# Side-chain changes in an antibody Fv against a DUF433 protein

The target was a bacterial DUF433 domain-containing protein.

Target sequence: MPAVQTGYEHISLDDRKVPIIAGTTMKVVELVQEKIAYGWSAEELHFQHPSLTLGQIYSALAYYADHHDEFDGKIEKVMESVDAMRRSAGPSPLLQRLKAKGLL

Starting Fv, numbered sequentially along each chain: VH: QVQLVESGAEVKKPGSSVKVSCKASGGSIWISLFSWVRQAPGQGPEWMGGIVLMRGVTKYAPKFQGRVTITADDFAGTVYMELSSLRSEDTAMYYCAKKKLFTAHYYFDVWGKGTTVTVSS VL: QSVLTQPPSVSAAPGQKVTISCSGSSSNIGLNGVSWYQQLPGTAPKLLIYDNNKRASGIPDRFSGSKSGTSATLGITGLQTGDEADYYCGTKDNSHTFSMVFGGGTKLTVL

The two are predicted to dock like this:
Amino acid sequence: MPAVQTGYEHISLDDRKVPIIAGTTMKVVELVQEKIAYGWSAEELHFQHPSLTLGQIYSALAYYADHHDEFDGKIEKVMESVDAMRRSAGPSPLLQRLKAKGLL
Amino acid sequence: QVQLVESGAEVKKPGSSVKVSCKASGGSIWISLFSWVRQAPGQGPEWMGGIVLMRGVTKYAPKFQGRVTITADDFAGTVYMELSSLRSEDTAMYYCAKKKLFTAHYYFDVWGKGTTVTVSS
Amino acid sequence: QSVLTQPPSVSAAPGQKVTISCSGSSSNIGLNGVSWYQQLPGTAPKLLIYDNNKRASGIPDRFSGSKSGTSATLGITGLQTGDEADYYCGTKDNSHTFSMVFGGGTKLTVL
Repeated sequence: MPAVQTGYEHISLDDRKVPIIAGTTMKVVELVQEKIAYGWSAEELHFQHPSLTLGQIYSALAYYADHHDEFDGKIEKVMESVDAMRRSAGPSPLLQRLKAKGLL
Repeated sequence: QVQLVESGAEVKKPGSSVKVSCKASGGSIWISLFSWVRQAPGQGPEWMGGIVLMRGVTKYAPKFQGRVTITADDFAGTVYMELSSLRSEDTAMYYCAKKKLFTAHYYFDVWGKGTTVTVSS
Repeated sequence: QSVLTQPPSVSAAPGQKVTISCSGSSSNIGLNGVSWYQQLPGTAPKLLIYDNNKRASGIPDRFSGSKSGTSATLGITGLQTGDEADYYCGTKDNSHTFSMVFGGGTKLTVL
């Protein structure tokens, strides 16, 4: 069966119509979330993901740039839910245990 | 809905340090890029540095690298900026400001009203 | 020096229109969206316009923005005395992650 093409050389849609780097399990959104959260350049992304080429990384970033309204809205809603759960759970129990043992 | 309030005005001598805080209320700042911006008299605003609270990642403008330190207490909703080796040209209004982290649009959607740091001998 | 250039002041009568210019370069305004901020006396700066021409939530349509090449413009129609404020443009600085560059500000007086 031919892969679903997106018009971006290294980007295809998986079985659930999610944009991925073709031939990998890397979703475009995953790479973009890292770039945004760490403030990385494409070259820093490449350093962190040595199994990816710069061509794959630039294609993913270009795909995101052209579709960012769809990505941003979905990411924002998911992350708001994660933040709400994090706030209700409170500070990390592991951090609290390490402080209690004097290891911080 | 988030509101940002900086700590009170400070008067400092040259060579000392200042630590300014910014408290968020009315919402969480965990998924934000949080920045410090200053404005000296007669000048435009100048970005000093920022922090992504979710990851604790900081970046600083080259002009302030080595003199500025930005930290945060994300559960308290407070971000701090410490500027060391103060000079008279550091006299300015200091603002905290934030943007939503997960958007390609780059602008600060919420600002504090600023706090004055005066450096005089 | 501000990286972006704005006129230091503008004025007009109530009900009139003003425009405020913001000049940059190909490496900032030319590549990135422009935002505009209003700072009323004694208050926090407030986002008016983002991504060149999009209004922030709650901003009336008498505020507008545009960009051409390396310049941006804020337009305000139906001026009110409550519009008296400082206005700043800003855009992403491609030289550093997280950073922004700003204009020097424009003081609007409503006569």

All structures and binding outcomes were computational predictions, with no laboratory measurement.

## 1. Heavy-chain S28D and F102L

With heavy-chain S28D and F102L, predicted binding worsened sharply, and no reliable pose emerged. In CDR-H1, S28 had hydrogen-bonded to target D83, so aspartate may have introduced charge repulsion. In CDR-H3, F102 had lain against target Q33, I36, I75 and M79, a largely nonpolar patch that leucine might fill less fully. The two effects could not be separated.

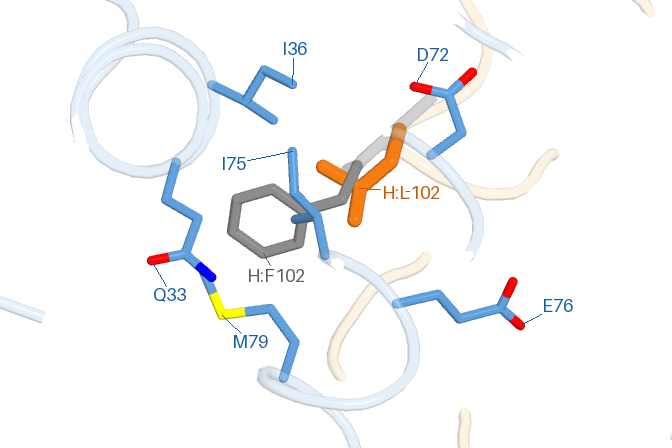
Heavy-chain F102L near target Q33, I36, I75 and M79, with the old side chain gray, the new one orange and target residues blue. Only one of the repeated predictions is pictured each time, with dashes for its possible hydrogen bonds; the discussion ignores those that don't recur across predictions.

## 2. Heavy-chain I31E

The binder with heavy-chain I31E was a far weaker predicted hit than the incumbent, still the starting design. I31 in CDR-H1 had contacted target M79 and E80. The variant had no dependable pose, but glutamate plausibly gave up nonpolar packing while bringing negative charge to an acidic helix.

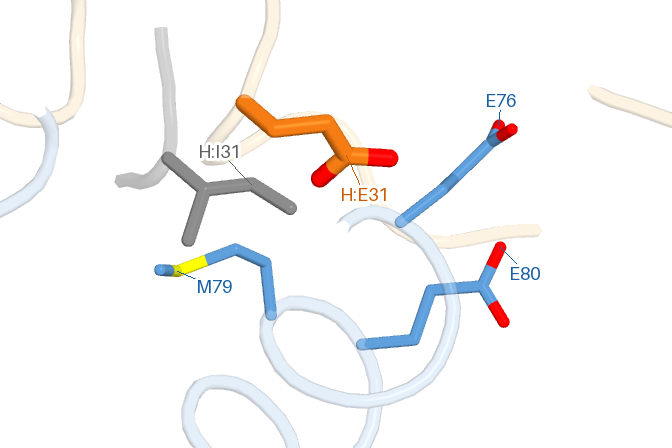
Heavy-chain I31E with target E76, M79 and E80.

## 3. Heavy-chain V57L and L101I

The predicted effect of heavy-chain V57L and L101I on binding was unfavorable. V57 in CDR-H2 had rested on target Y38, and L101 in CDR-H3 on target I36. Both changes preserved hydrophobicity, which suggested that shape mattered at one or both sites, although the pose was too uncertain to confirm this.

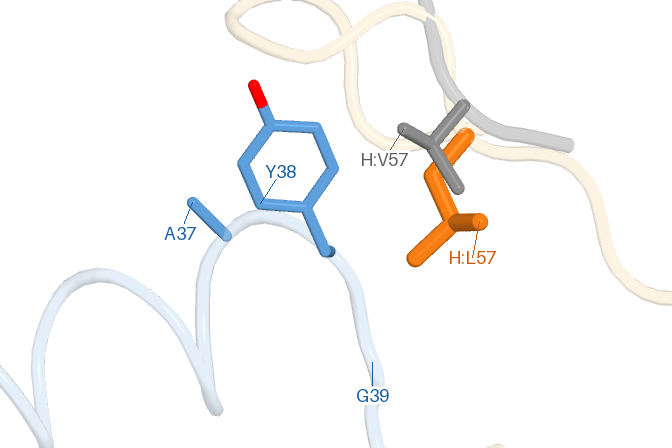
Heavy-chain V57L, laid onto the earlier pose, with target A37, Y38 and G39.

## 4. Heavy-chain S28Q and light-chain F98W

Heavy-chain S28Q with light-chain F98W worsened predicted binding. S28 had met target D83 and R87, while F98 in CDR-L3 had lain against target G39. Either larger side chain might have crowded a close contact, but without a trustworthy pose the cause remained open.

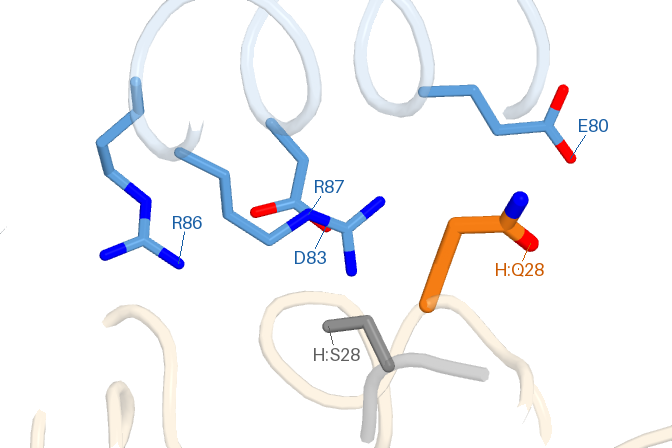
Heavy-chain S28Q with target E80, D83, R86 and R87.

## 5. Heavy-chain V52S and L101A

The variant with heavy-chain V52S and L101A was predicted to bind more weakly than the incumbent. V52 in CDR-H2 had contacted target A37, and L101 target I36, but neither replacement kept a steady contact. The pose shifted: heavy-chain F102 gained target D72 and E76, while heavy-chain R55 lost target A37 and Y38, and heavy-chain S28 lost its packing on target R87. Together, the two nonpolar side chains appeared to help hold the binder in position.

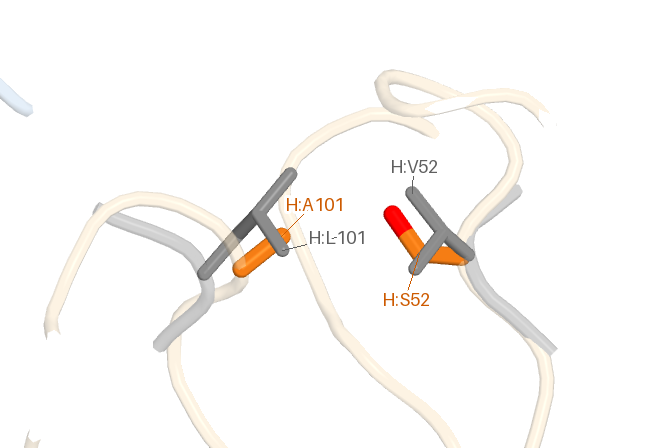
Heavy-chain L101A and V52S, with the old binder laid onto the new pose and no target residue close enough to draw.

## 6. Heavy-chain V57W

Heavy-chain V57W had an unfavorable effect on computed binding and gave no credible pose. Tryptophan may have been too bulky for the place valine occupied against target Y38. The earlier loss with leucine fitted that reading, although that variant had carried a second change.

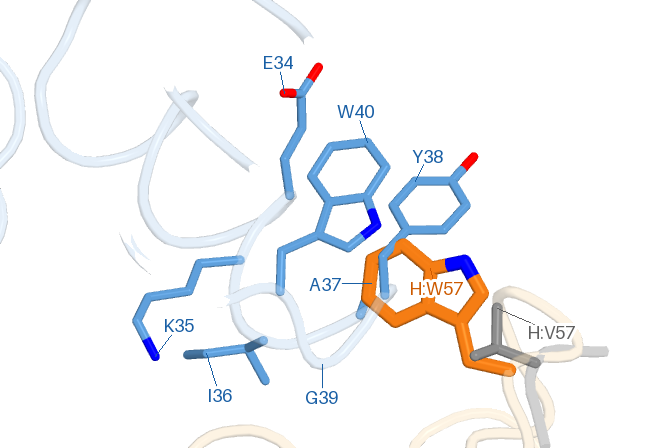
Heavy-chain V57W, laid onto the earlier pose, with target residues E34 through W40.

## 7. Heavy-chain A104F

With heavy-chain A104F, predicted binding improved. A104 in CDR-H3 had touched target H68 and made backbone hydrogen bonds to target Y64 and D72. Phenylalanine preserved these contacts and added packing against target Y64 and A65. Its ring probably covered helix surface that a methyl group could not reach. This variant became the incumbent.

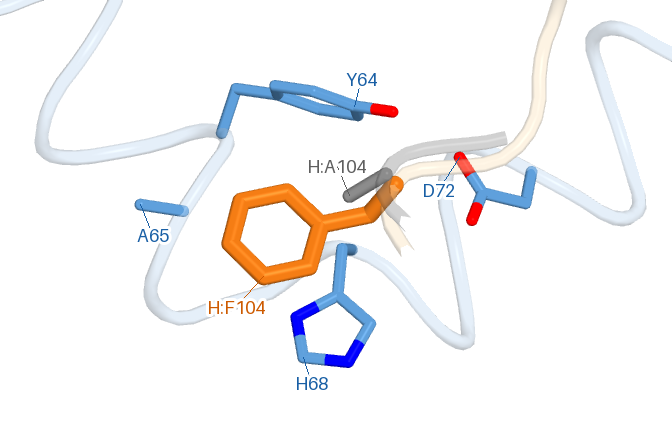
Heavy-chain A104F with target Y64, A65, H68 and D72.

## 8. Heavy-chain I31L and T103S

The binder with heavy-chain I31L and T103S was a stronger predicted hit than the incumbent. I31 had contacted target M79 and D83 in the incumbent, whereas L31 contacted M79 and E80. In CDR-H3, serine only grazed target Y64 and D72, as threonine had, and heavy-chain F104 lost its backbone hydrogen bond to target Y64. These contacts did not clearly explain the gain, and neither change could be credited alone. Both were carried forward alongside F104.

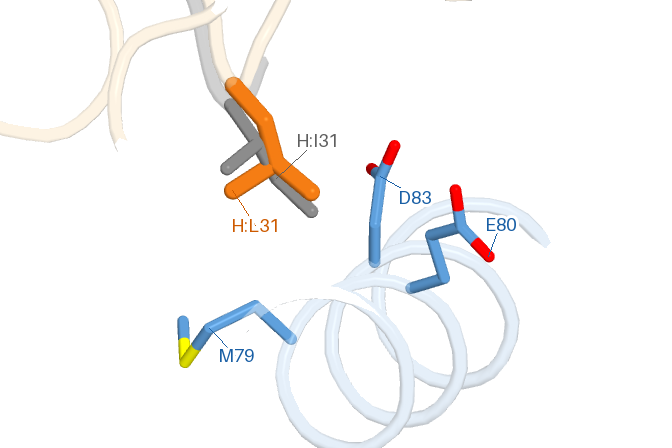
Heavy-chain I31L with target M79, E80 and D83.

## 9. Heavy-chain F102Y

Heavy-chain F102Y had essentially no effect on predicted binding. Tyrosine met target Q33, I36, I75 and M79 just as phenylalanine had, suggesting that the ring supplied the packing and the hydroxyl was merely tolerated. The incumbent kept F102.

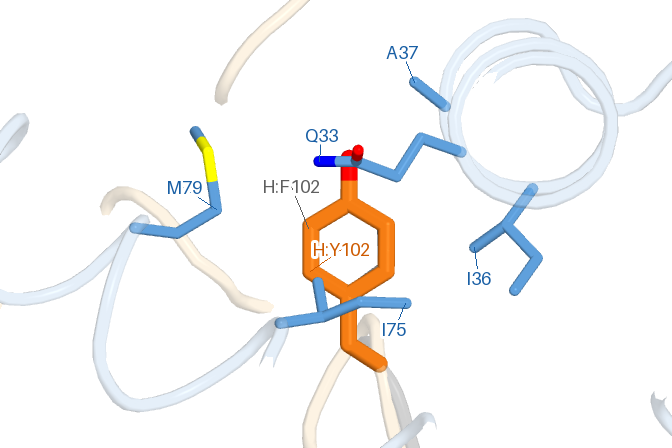
Heavy-chain F102Y with target Q33, I36, A37, I75 and M79.

## 10. Heavy-chain L31F and F104I

With heavy-chain L31F and F104I, modelled binding fell steeply. F31 kept target M79 but exchanged E80 for V82. Nearby, heavy-chain W30 lost target M79 and V82, and S28 lost target R87, while heavy-chain S28, I29 and W30 made new contacts with target D83. I104 retained target A65, H68 and the backbone bond to D72, but lost Y64. A disturbed CDR-H1, the missing ring at 104, or both could have been responsible.

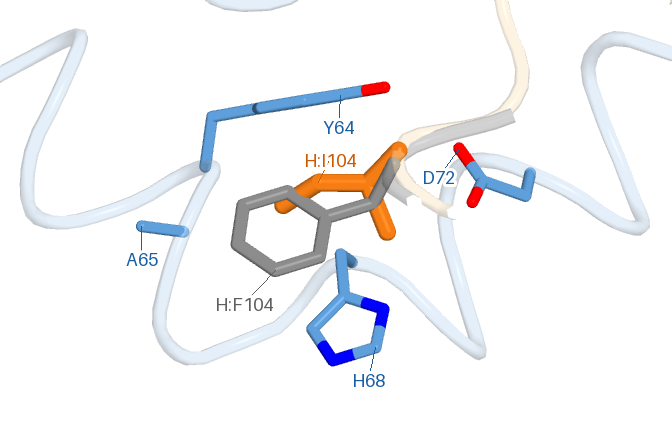
Heavy-chain F104I with target Y64, A65, H68 and D72.

## 11. Heavy-chain M54Q and F102R

The variant with heavy-chain M54Q and F102R was a much weaker predicted hit than the incumbent, and its pose was unresolved. M54 in CDR-H2 and F102 had both packed against target M79, with F102 also covering Q33, I36 and I75. An amide and a charged group probably suited this mostly hydrophobic surface poorly, though their separate effects were unknown.

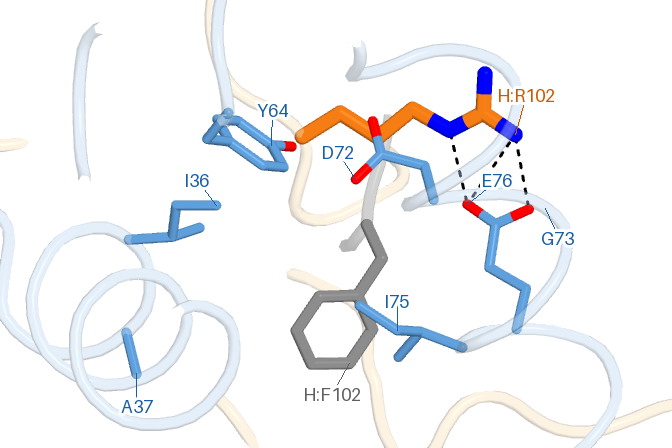
Heavy-chain F102R with target I36, A37, D72, I75 and E76.

## 12. Heavy-chain F104A

The predicted effect of reverting heavy-chain F104A was strongly unfavorable. Alanine kept target H68 and the backbone bond to D72 but lost packing on Y64 and A65. A new hydrogen bond from heavy-chain H105 to target D69 did not compensate. This single change supported the inference that the ring's extra coverage mattered.

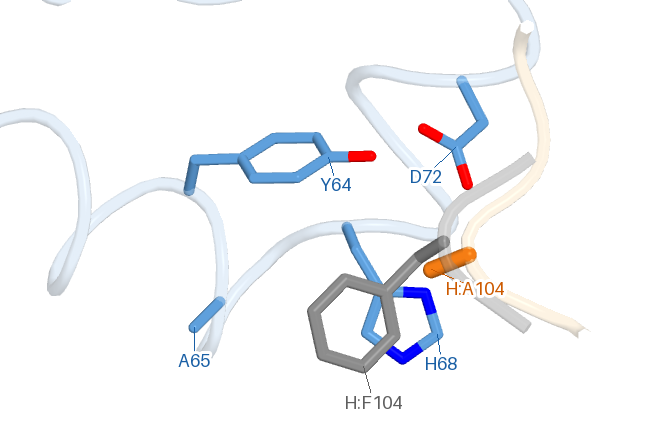
Heavy-chain F104A with target Y64, A65, H68 and D72.

## 13. Heavy-chain K100H

With heavy-chain K100H, predicted binding worsened. K100 in CDR-H3 had formed a salt bridge with target E76, whereas the shorter, mostly neutral histidine only rested against it. Heavy-chain R55 gained a hydrogen bond to target Y38, which apparently did not offset the lost charge pair.

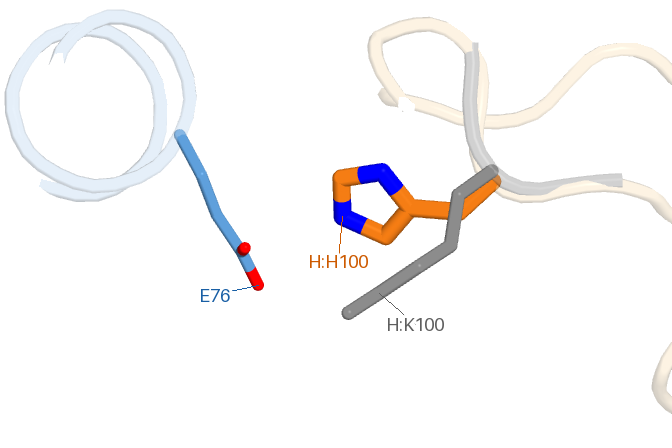
Heavy-chain K100H with target E76.

## 14. Heavy-chain L101E

The binder with heavy-chain L101E was predicted to bind far more weakly than the incumbent, with no settled pose. Leucine had packed against target I36, and a carboxylate there would probably shed water without finding a polar partner.

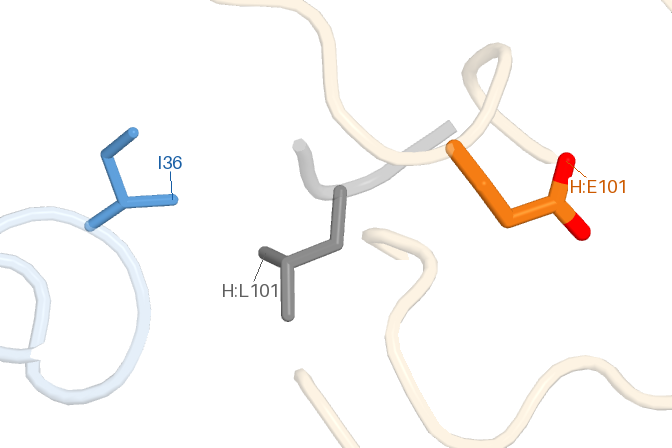
Heavy-chain L101E, laid onto the earlier pose, with target I36.

## 15. Heavy-chain F104G and light-chain T97N

Heavy-chain F104G with light-chain T97N had a strongly unfavorable effect on predicted binding. Glycine kept the backbone bond to target D72 but lost all packing on Y64, A65 and H68, and heavy-chain H105 again bonded to target D69. In CDR-L3, N97 hydrogen-bonded to the backbone of target G39, where threonine had packed. Given the F104A result, removal of the ring could have explained the decline, leaving the effect of T97N undetermined.

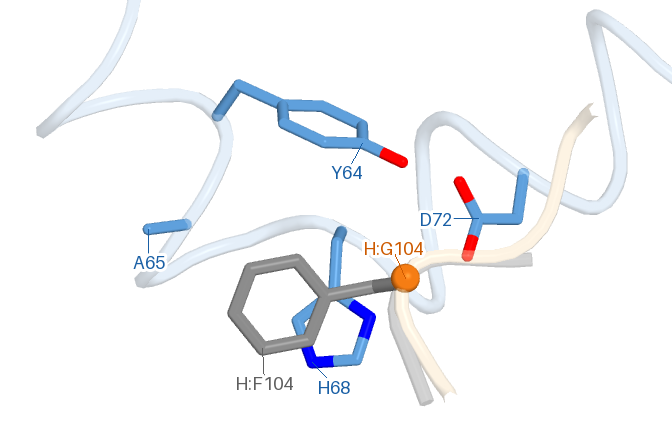
Heavy-chain F104G with target Y64, A65, H68 and D72.

## Final design and target preferences

The best design was variant 8, carrying heavy-chain I31L, T103S and A104F. Its interface was modelled with confidence, and its predicted binding was far better than that of the starting Fv.

Final sequence: VH: QVQLVESGAEVKKPGSSVKVSCKASGGSIWLSLFSWVRQAPGQGPEWMGGIVLMRGVTKYAPKFQGRVTITADDFAGTVYMELSSLRSEDTAMYYCAKKKLFSFHYYFDVWGKGTTVTVSS VL: QSVLTQPPSVSAAPGQKVTISCSGSSSNIGLNGVSWYQQLPGTAPKLLIYDNNKRASGIPDRFSGSKSGTSATLGITGLQTGDEADYYCGTKDNSHTFSMVFGGGTKLTVL

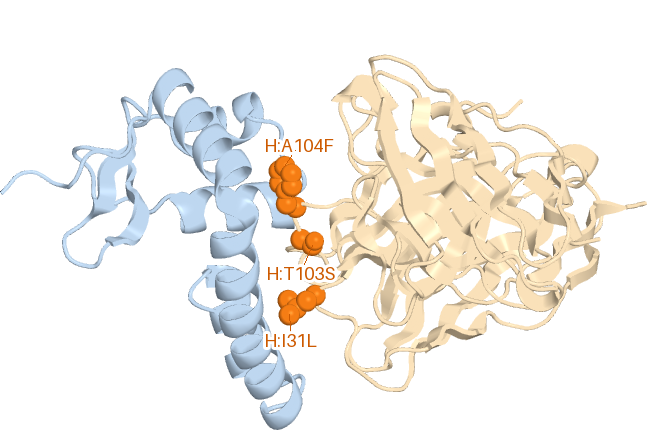
The final complex, with the target pale blue, the binder pale orange and side chains that differ from the start as orange spheres.

The predictions favored aromatic rings at two heavy-chain positions: phenylalanine at 104 against target Y64, A65 and H68, and phenylalanine or tyrosine at 102 against target Q33, I36, I75 and M79. They also favored lysine at heavy-chain 100, paired with target E76, and moderately sized nonpolar side chains at heavy-chain L31, V57 and L101, facing target M79, Y38 and I36 respectively.

Heavy-chain S28, V52 and M54 and light-chain T97 and F98 were changed only in pairs, so their individual requirements remained uncertain. Heavy-chain W30, R55, F75 and H105, and the salt bridge from heavy-chain D74 to target R86, formed part of the interface but were never varied.

The clearest things to avoid, according to the predictions, were glutamate at heavy-chain 31 or 101, tryptophan at 57, loss of the positive charge at 100 and a small side chain at 104.